# A nanobody against the strands of a WYL domain

A site made of β-strands poses a mixed chemical problem. Its exposed hydrophobic side chains need covering, while the polar side chains and backbone groups among them need hydrogen-bond partners if they are to give up water. Here the site belonged to a WYL domain-containing protein from Paenibacillus, and the binder was a nanobody.

Target sequence: MKMSIGQTIEMIYLDKAGKITQRTIEVRGIRDGRIRATCLSTGQPRVFLAANILSWRPVPERQHA

Starting nanobody: QVQLQESGGGLVQPGGSLRLSCAASGTGSSLDVAGWYRQAPGKERELVASITSDGSTYYAESVEGRFTISRDNVKNTLYLQMNSLKPEDTAMYYCRDFWSKSWGQGTQVTVSS

Co-folded model of the target and the binder:
């Protein structure tokens, strides 16, 4: 239910261009409607707007992790 | 696998109305976050409307005020009410479930006199 720092999630995100994307992120910070995260596809840090997260879910733990 | 079936398209005169339906079935078929896209011949598929898990909606500027997206969670069905239709709305309309990245086969909407 609640998003936590350190959690890996999948999300459906509405970007600034109006495109809807699916992303997998590791949550690094949550403050003032902003989510600081590492984007797992690129390894790069990024800030997401909580209001633009259309839906999210936890990533299940993988066997090889 | 999520399977999507669109229906409700057809031929309609300018100013007319149509209601599109998208029935979802299969494993994980919740339409938790879903949308309608359209594609006119020779053009890219474009987002028309979307709805989130909490019921918030988004509309493309070209359809704002004329189209309404809705969802029936009991029937697992997504709807698009299209009012005040224009020839520019002529396209194949597709339902998408964003989590599964599934598309339906499409339903044709043709607006002409």
């Amino acid at each position: 239910m609640k998003m936590s720092i350190g959690q890996t999630i999948e999300m459906i995100y509405l970007d600034k261009a109006g495109k809807i994307t699916q992303r997998t992120i590791e949550v690094r910070g949550i403050r003032d409607g902003r989510i600081r995260a590492t984007c797992l596809s690129t390894g790069q840090p990024r800030v997401f707007l909580a209001a633009n997260i259309l839906s999210w879910r936890p990533v299940p733990e993988r066997q090889h992790a | 696998q999520v399977q999507l079936q669109e229906s409700g398209g057809g031929l309609v005169q300018p100013g007319g109305s149509l209601r599109l339906s998208c029935a979802a079935s299969g494993t994980g078929s919740s339409l938790d976050v879903a949308g309608w896209y359209r594609q006119a011949p020779g053009k890219e598929r474009e987002l028309v409307a979307s709805i989130t898990s909490d019921g918030s909606t988004y509309y493309a500027e070209s359809v704002e005020g004329r189209f309404t997206i809705s969802r029936d969670n009991v029937k697992n069905t997504l709807y698009l009410q299209m009012n005040s239709l224009k020839p520019e709305d002529t396209a194949m309309y597709y339902c998408r479930d964003f989590w599964s990245k599934s598309w339906g086969q499409g339903t044709q909407v043709t607006v002409s006199s």

Numbering runs sequentially along each chain, not by an antibody scheme. All structures and binding outcomes were computer predictions rather than measurements. Each round mutated the nanobody and compared the result with the parent sequence, the best design up to then.

## CDR3 and the face of the strands

Round 1 made T52→N + S53→P + F98→Y + W99→L, giving a poorer predicted binder. In the parent, CDR3's W99 lay against target E10, M11, I12, Q22, S55, W56 and R57 and hydrogen-bonded to S55. Its neighbour F98 covered target I12 and I20, while CDR2's T52 met target L54. The variant had no reliable pose, leaving blame unassigned.

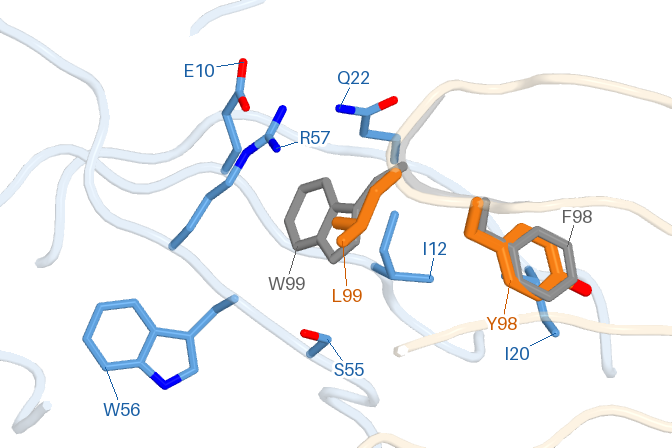
W99→L and F98→Y are overlaid on the parent's pose, with old side chains gray, new ones orange and target residues, including I12, I20 and S55, blue. Dashes in these pictures mark polar contacts in a single prediction; the discussion ignores those that don't recur across predictions.

Round 2, D32→E + F98→Y + W99→L, was also a poorer predicted binder. CDR1's D32 had hydrogen-bonded to target S55, and glutamate moved the carboxylate farther out. Again the model found no convincing placement.

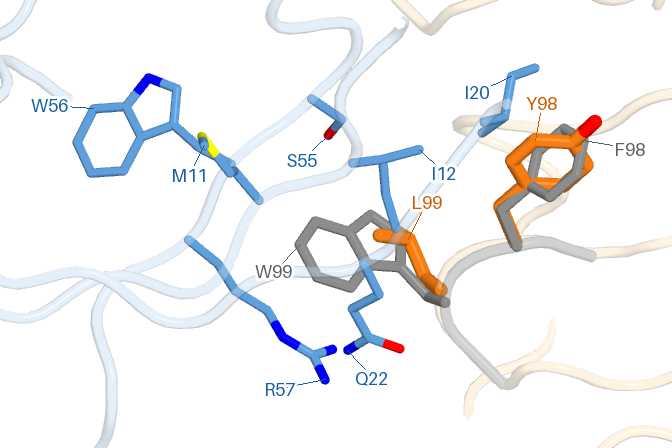
W99→L and F98→Y are overlaid on the parent's pose near target I12, I20 and Q22.

Round 3 tried W99→I alone, and a poorer predicted binder resulted, without a dependable pose. Isoleucine is hydrophobic but lacks the indole's broad face and NH donor, so greasiness alone was apparently insufficient.

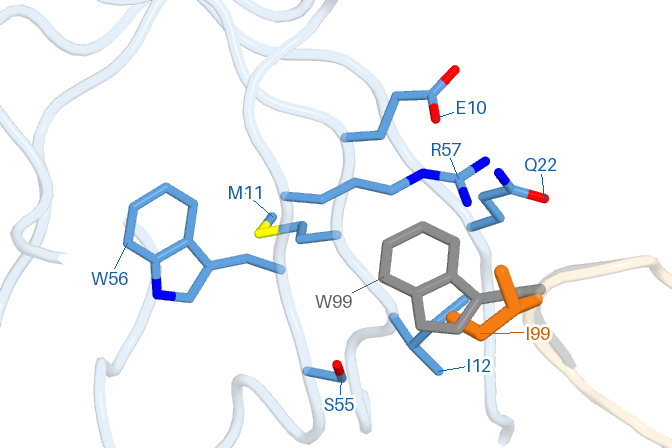
W99→I is overlaid on the parent's pose among target I12, S55, W56 and R57.

## CDR1 and the neighbouring loops

Round 4, D32→Y, yielded about as good a predicted binder as the parent, which was retained. The hydrogen bond to target S55 disappeared, tyrosine found no lasting partner, and binder V33 lost touch with target I12. That hydrogen bond therefore seemed dispensable.

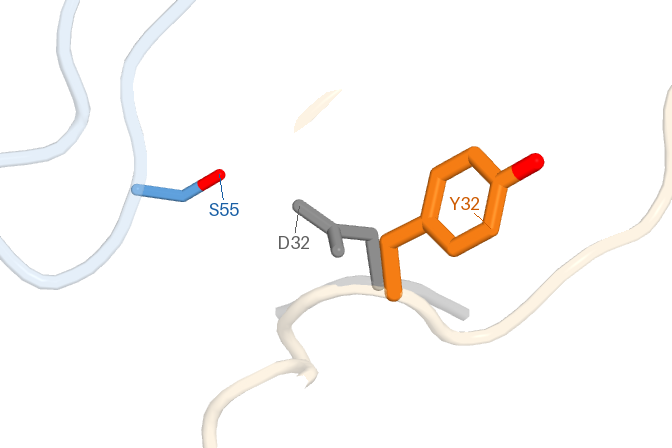
D32→Y is shown beside target S55.

Round 5 combined V33→W + S50→K + F98→Q into a poorer predicted binder. V33 had nestled against target I12, L54 and S55, and CDR2's S50 had grazed target I20. Crowding, added charge or the lost aromatic ring could each have mattered, but no trustworthy pose emerged.

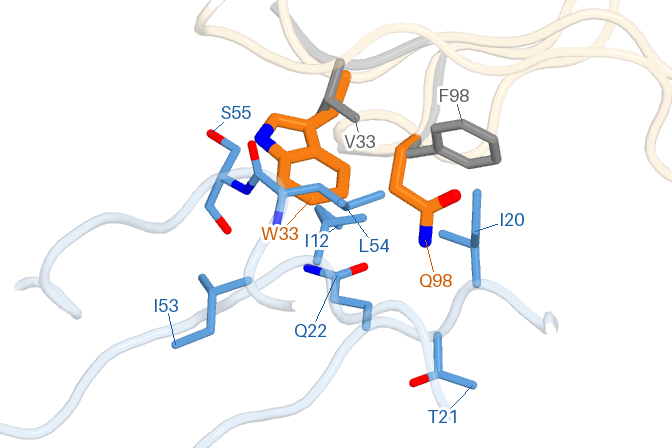
V33→W and F98→Q are overlaid on the parent's pose near target I12, I20 and L54.

In round 6, D32→Q + S50→G + S53→Y + F98→V made a poorer predicted binder. Binder S53 had only brushed target L54 and S55, whereas valine may have covered less of I12 and I20 than F98 did. The pose was too uncertain to tell.

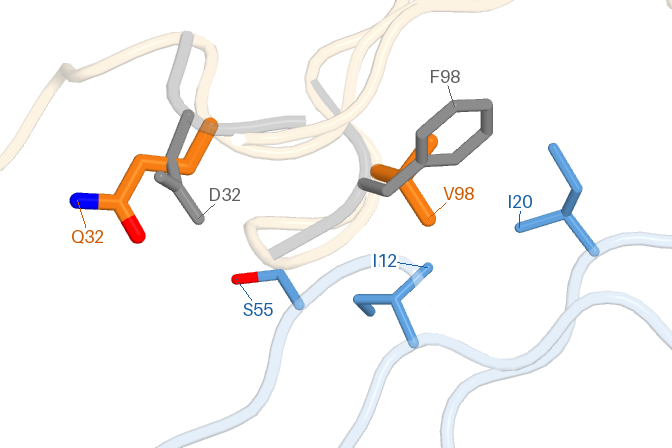
F98→V and D32→Q are overlaid on the parent's pose near target I12, I20 and S55.

Round 7 brought G28→I + T52→N + F98→Y + W99→L and a poorer predicted binder, with no settled pose. CDR1's G28 had made no steady contact. Given round 3, losing tryptophan was the likeliest cause.

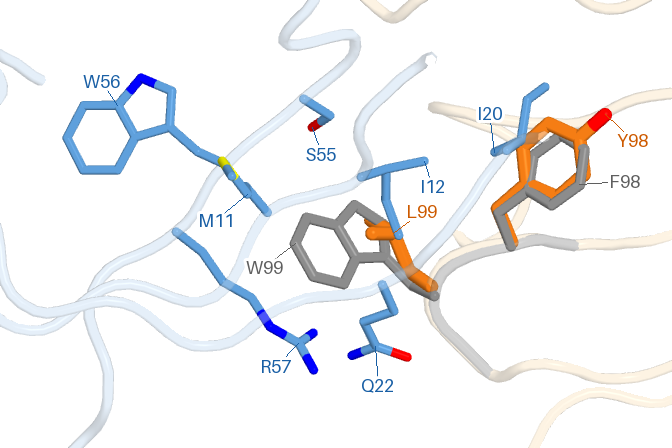
W99→L and F98→Y are overlaid on the parent's pose near target I12, S55 and W56.

With D32→A + S53→I + F98→L, round 8 produced a comparable predicted binder, and the parent stayed. Leucine might have replaced some of F98's hydrophobic contact, but the pose was unreliable, so the contacts could not explain the tie.

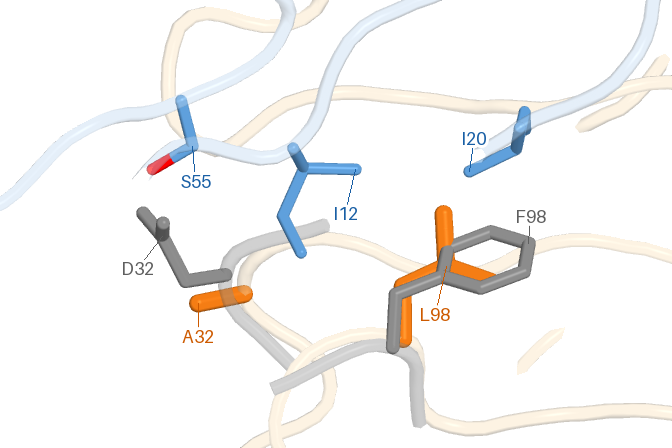
F98→L and D32→A are shown with target I12, I20 and S55.

## CDR2 and the strand carrying L54

Round 9, G28→S + T52→D + S56→G, gave a better predicted binder and became the parent sequence. Binder positions 28 and 56 made no steady contact before or after, and D52 met target L54 as threonine had. What changed was a new backbone-to-backbone hydrogen bond between binder S53 and L54. The loop may have settled closer to the strand, though no single mutation could be credited.

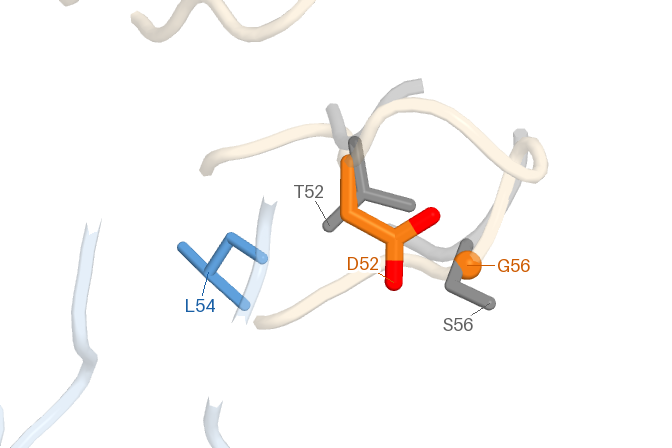
T52→D and S56→G are shown with target L54.

Round 10 introduced S50→K + F98→L + W99→Y, for a much poorer predicted binder that could not be placed reliably. Even an aromatic replacement may not have matched W99's reach, although lysine near target I20 and L54 was another suspect.

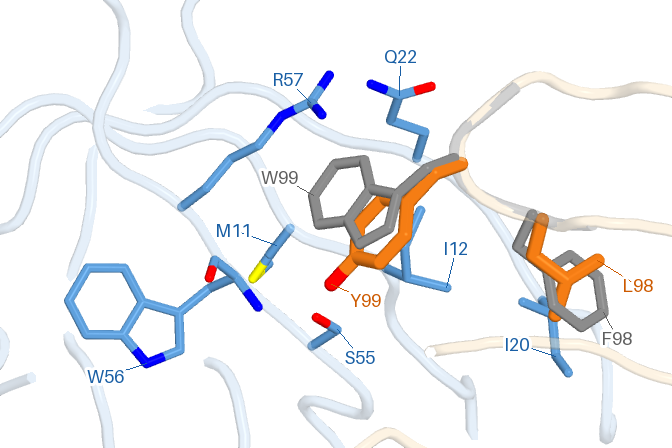
W99→Y and F98→L are overlaid on the parent's pose near target I12, I20 and W56.

In round 11, S50→F + Y58→A + F98→V + W99→H left a far poorer predicted binder, without a credible pose. CDR2's Y58 had rested on target L14, so shrinking it together with both CDR3 aromatics probably sacrificed considerable packing.

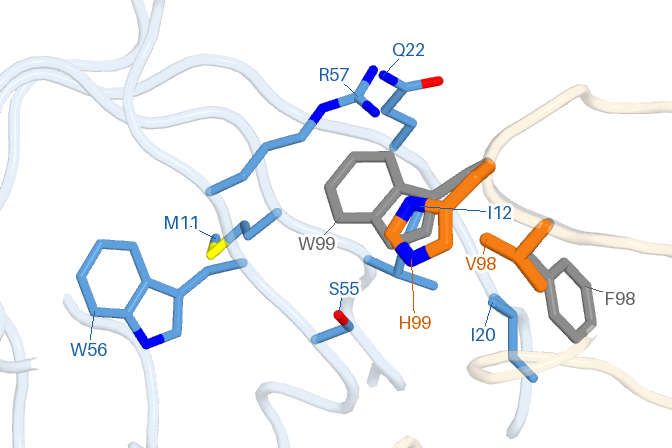
W99→H and F98→V are overlaid on the parent's pose near target I12, I20 and R57.

Round 12, D52→Y + F98→Y + W99→D, was a much poorer predicted binder, its placement unresolved. Aspartate offered little to the surface W99 had covered, and tyrosine at 52 may have crowded target L54.

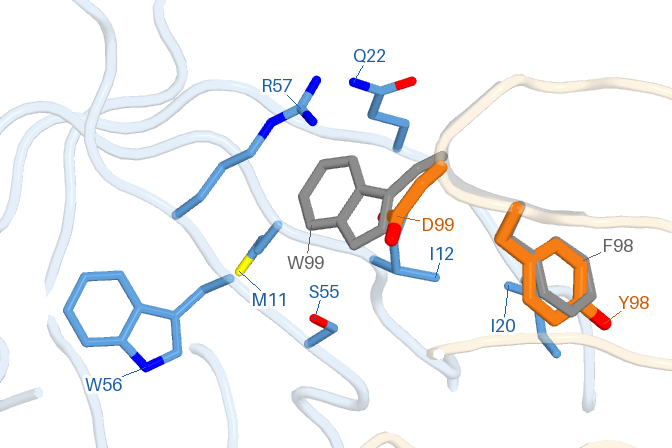
W99→D and F98→Y are overlaid on the parent's pose near target I12, Q22 and S55.

Round 13 made D52→S alone, a far better predicted binder and the next parent sequence. Both residues packed against target L54, so that contact did not explain the gain. Plausibly a small, neutral side chain was easier to accommodate beside leucine than a carboxylate.

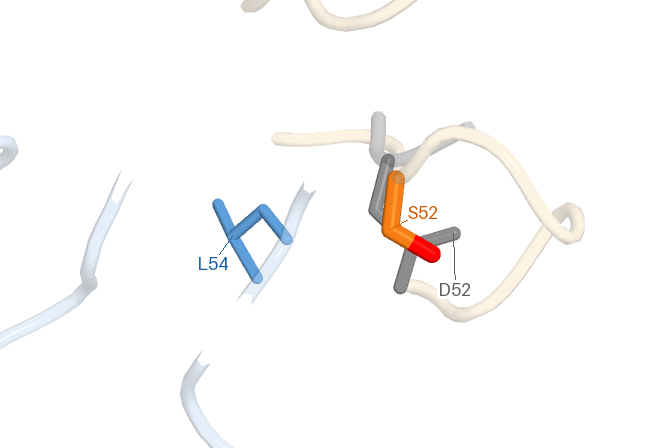
D52→S is shown beside target L54.

## Around L54, S55 and I12

Round 14 applied D32→A + S50→A + S53→T + W99→I and gave a far poorer predicted binder. T53 kept the hydrogen bonds that S53 now made to the target's L54 backbone and S55, though not its packing on S55, and position 50 still skimmed L54. Alanine lost D32's hydrogen bond, but the largest change was I99, which merely grazed target I12.

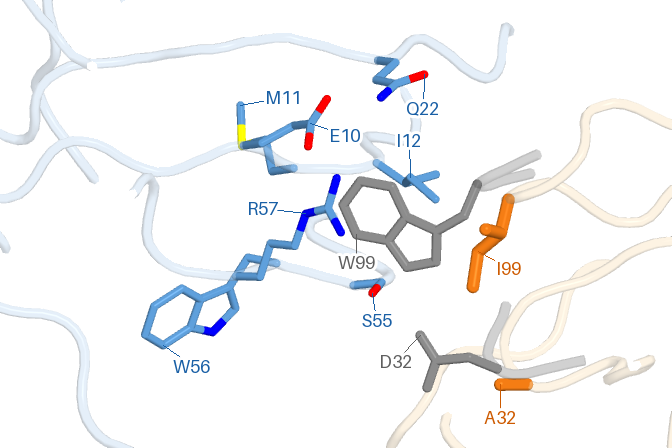
W99→I and D32→A are shown with target I12, S55, W56 and R57.

Round 15's V33→I + S53→R + Y58→N + W99→L amounted to a much poorer predicted binder. All the replaced residues had touched the target, and no clear pose remained, though W99's removal fitted the earlier pattern.

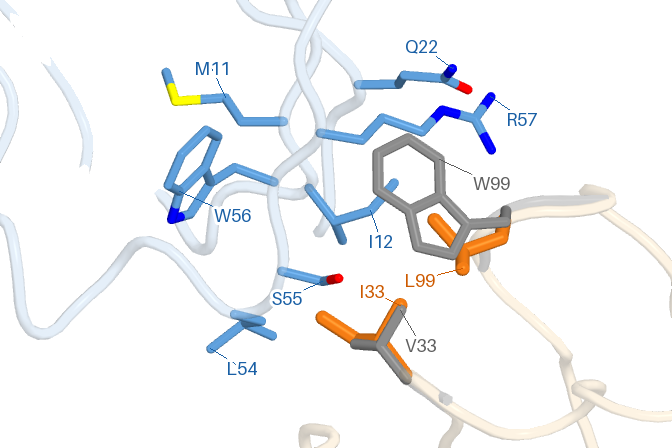
W99→L and V33→I are overlaid on the parent's pose near target I12, L54 and S55.

Round 16 tested S52→T, and the result was a far poorer predicted binder. Threonine still touched target L54, but binder S53 lost its backbone-to-backbone bond with that residue. The starting design, also T52, had lacked this bond, whereas the D52 and S52 parents had it. Threonine's β-branch may have held the loop away from the strand.

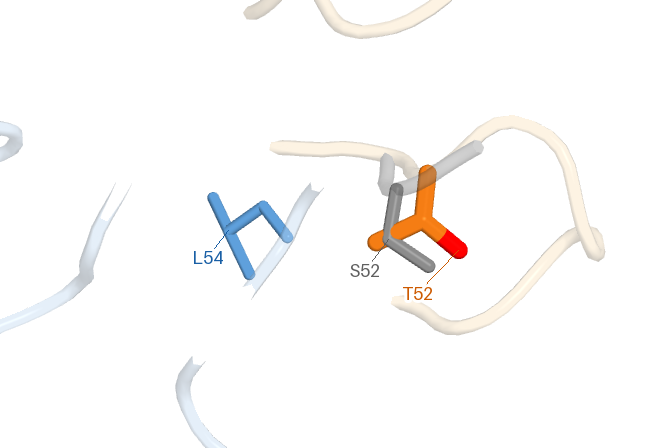
S52→T is shown beside target L54.

In round 17, Y58→H + F98→E + W99→M produced a much poorer predicted binder. H58 stayed on target L14, but E98 kept only I20, M99 kept only I12, and binder D32 lost its bond to S55. CDR3's shrunken footprint was the probable cause.

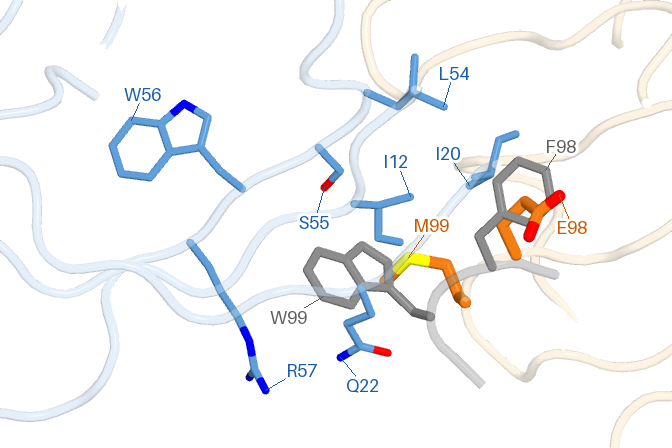
W99→M and F98→E are shown with target I12, I20 and S55.

Round 18, V33→P + S53→E + Y58→N + F98→Y, delivered a better predicted binder and became the parent sequence. P33 preserved valine's contacts, N58 still met target L14, and Y98 added L54 to I12 and I20. E53 retained the backbone pairing with L54 and the hydrogen bond and packing with S55, while a further bond to L54's backbone and D32's bond to S55 were lost. Wider packing or a stiffer CDR1 may have helped, but neither was isolated. Every earlier F98→Y variant had also lacked W99, which could have masked any benefit.

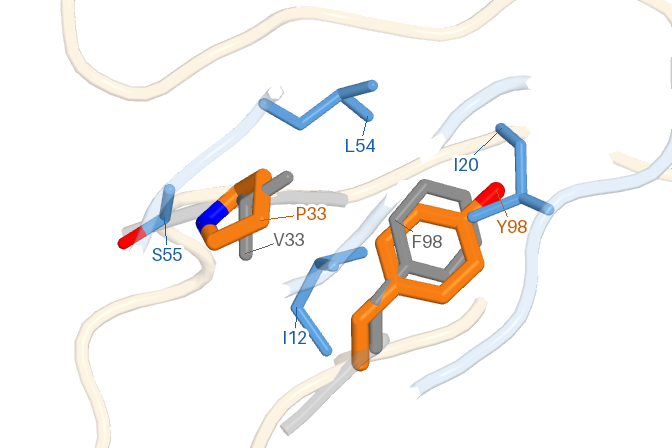
F98→Y and V33→P are shown with target I12, I20, L54 and S55.

## What the target wants

The best design carried G28→S + V33→P + T52→S + S53→E + S56→G + Y58→N + F98→Y. It was a far better predicted binder than the start, with a confidently modelled interface.

Final nanobody: QVQLQESGGGLVQPGGSLRLSCAASGTSSSLDPAGWYRQAPGKERELVASISEDGGTNYAESVEGRFTISRDNVKNTLYLQMNSLKPEDTAMYYCRDYWSKSWGQGTQVTVSS

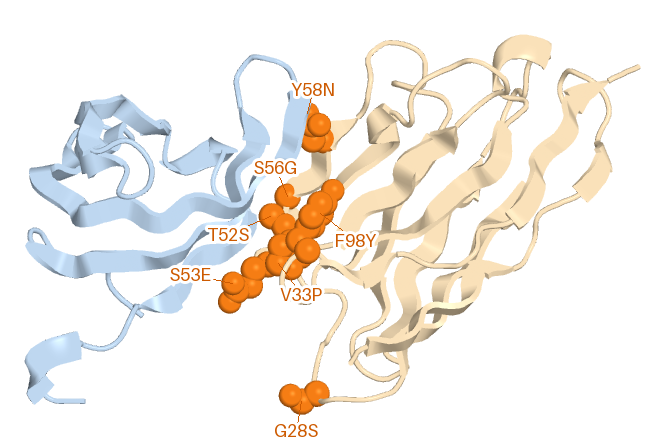
The final complex is shown with the target pale blue, the binder pale orange and side chains differing from the start as orange spheres.

The predictions favored tryptophan at binder position 99, spanning the target's strands and hydrogen-bonding to S55; every variant without it fared worse. They also favored small, neutral, unbranched serine at 52, with the backbone of 53 paired to target L54.

With less certainty, they favored an aromatic at 98 over target I12 and I20, alongside framework L47 on I20, and compact valine or proline at 33 against I12, L54 and S55. Position 53 accommodated serine or glutamate, and 58 tyrosine or asparagine against target L14, while D32's hydrogen bond appeared optional. The clearest things to avoid were replacing W99 and putting threonine or aspartate in place of S52.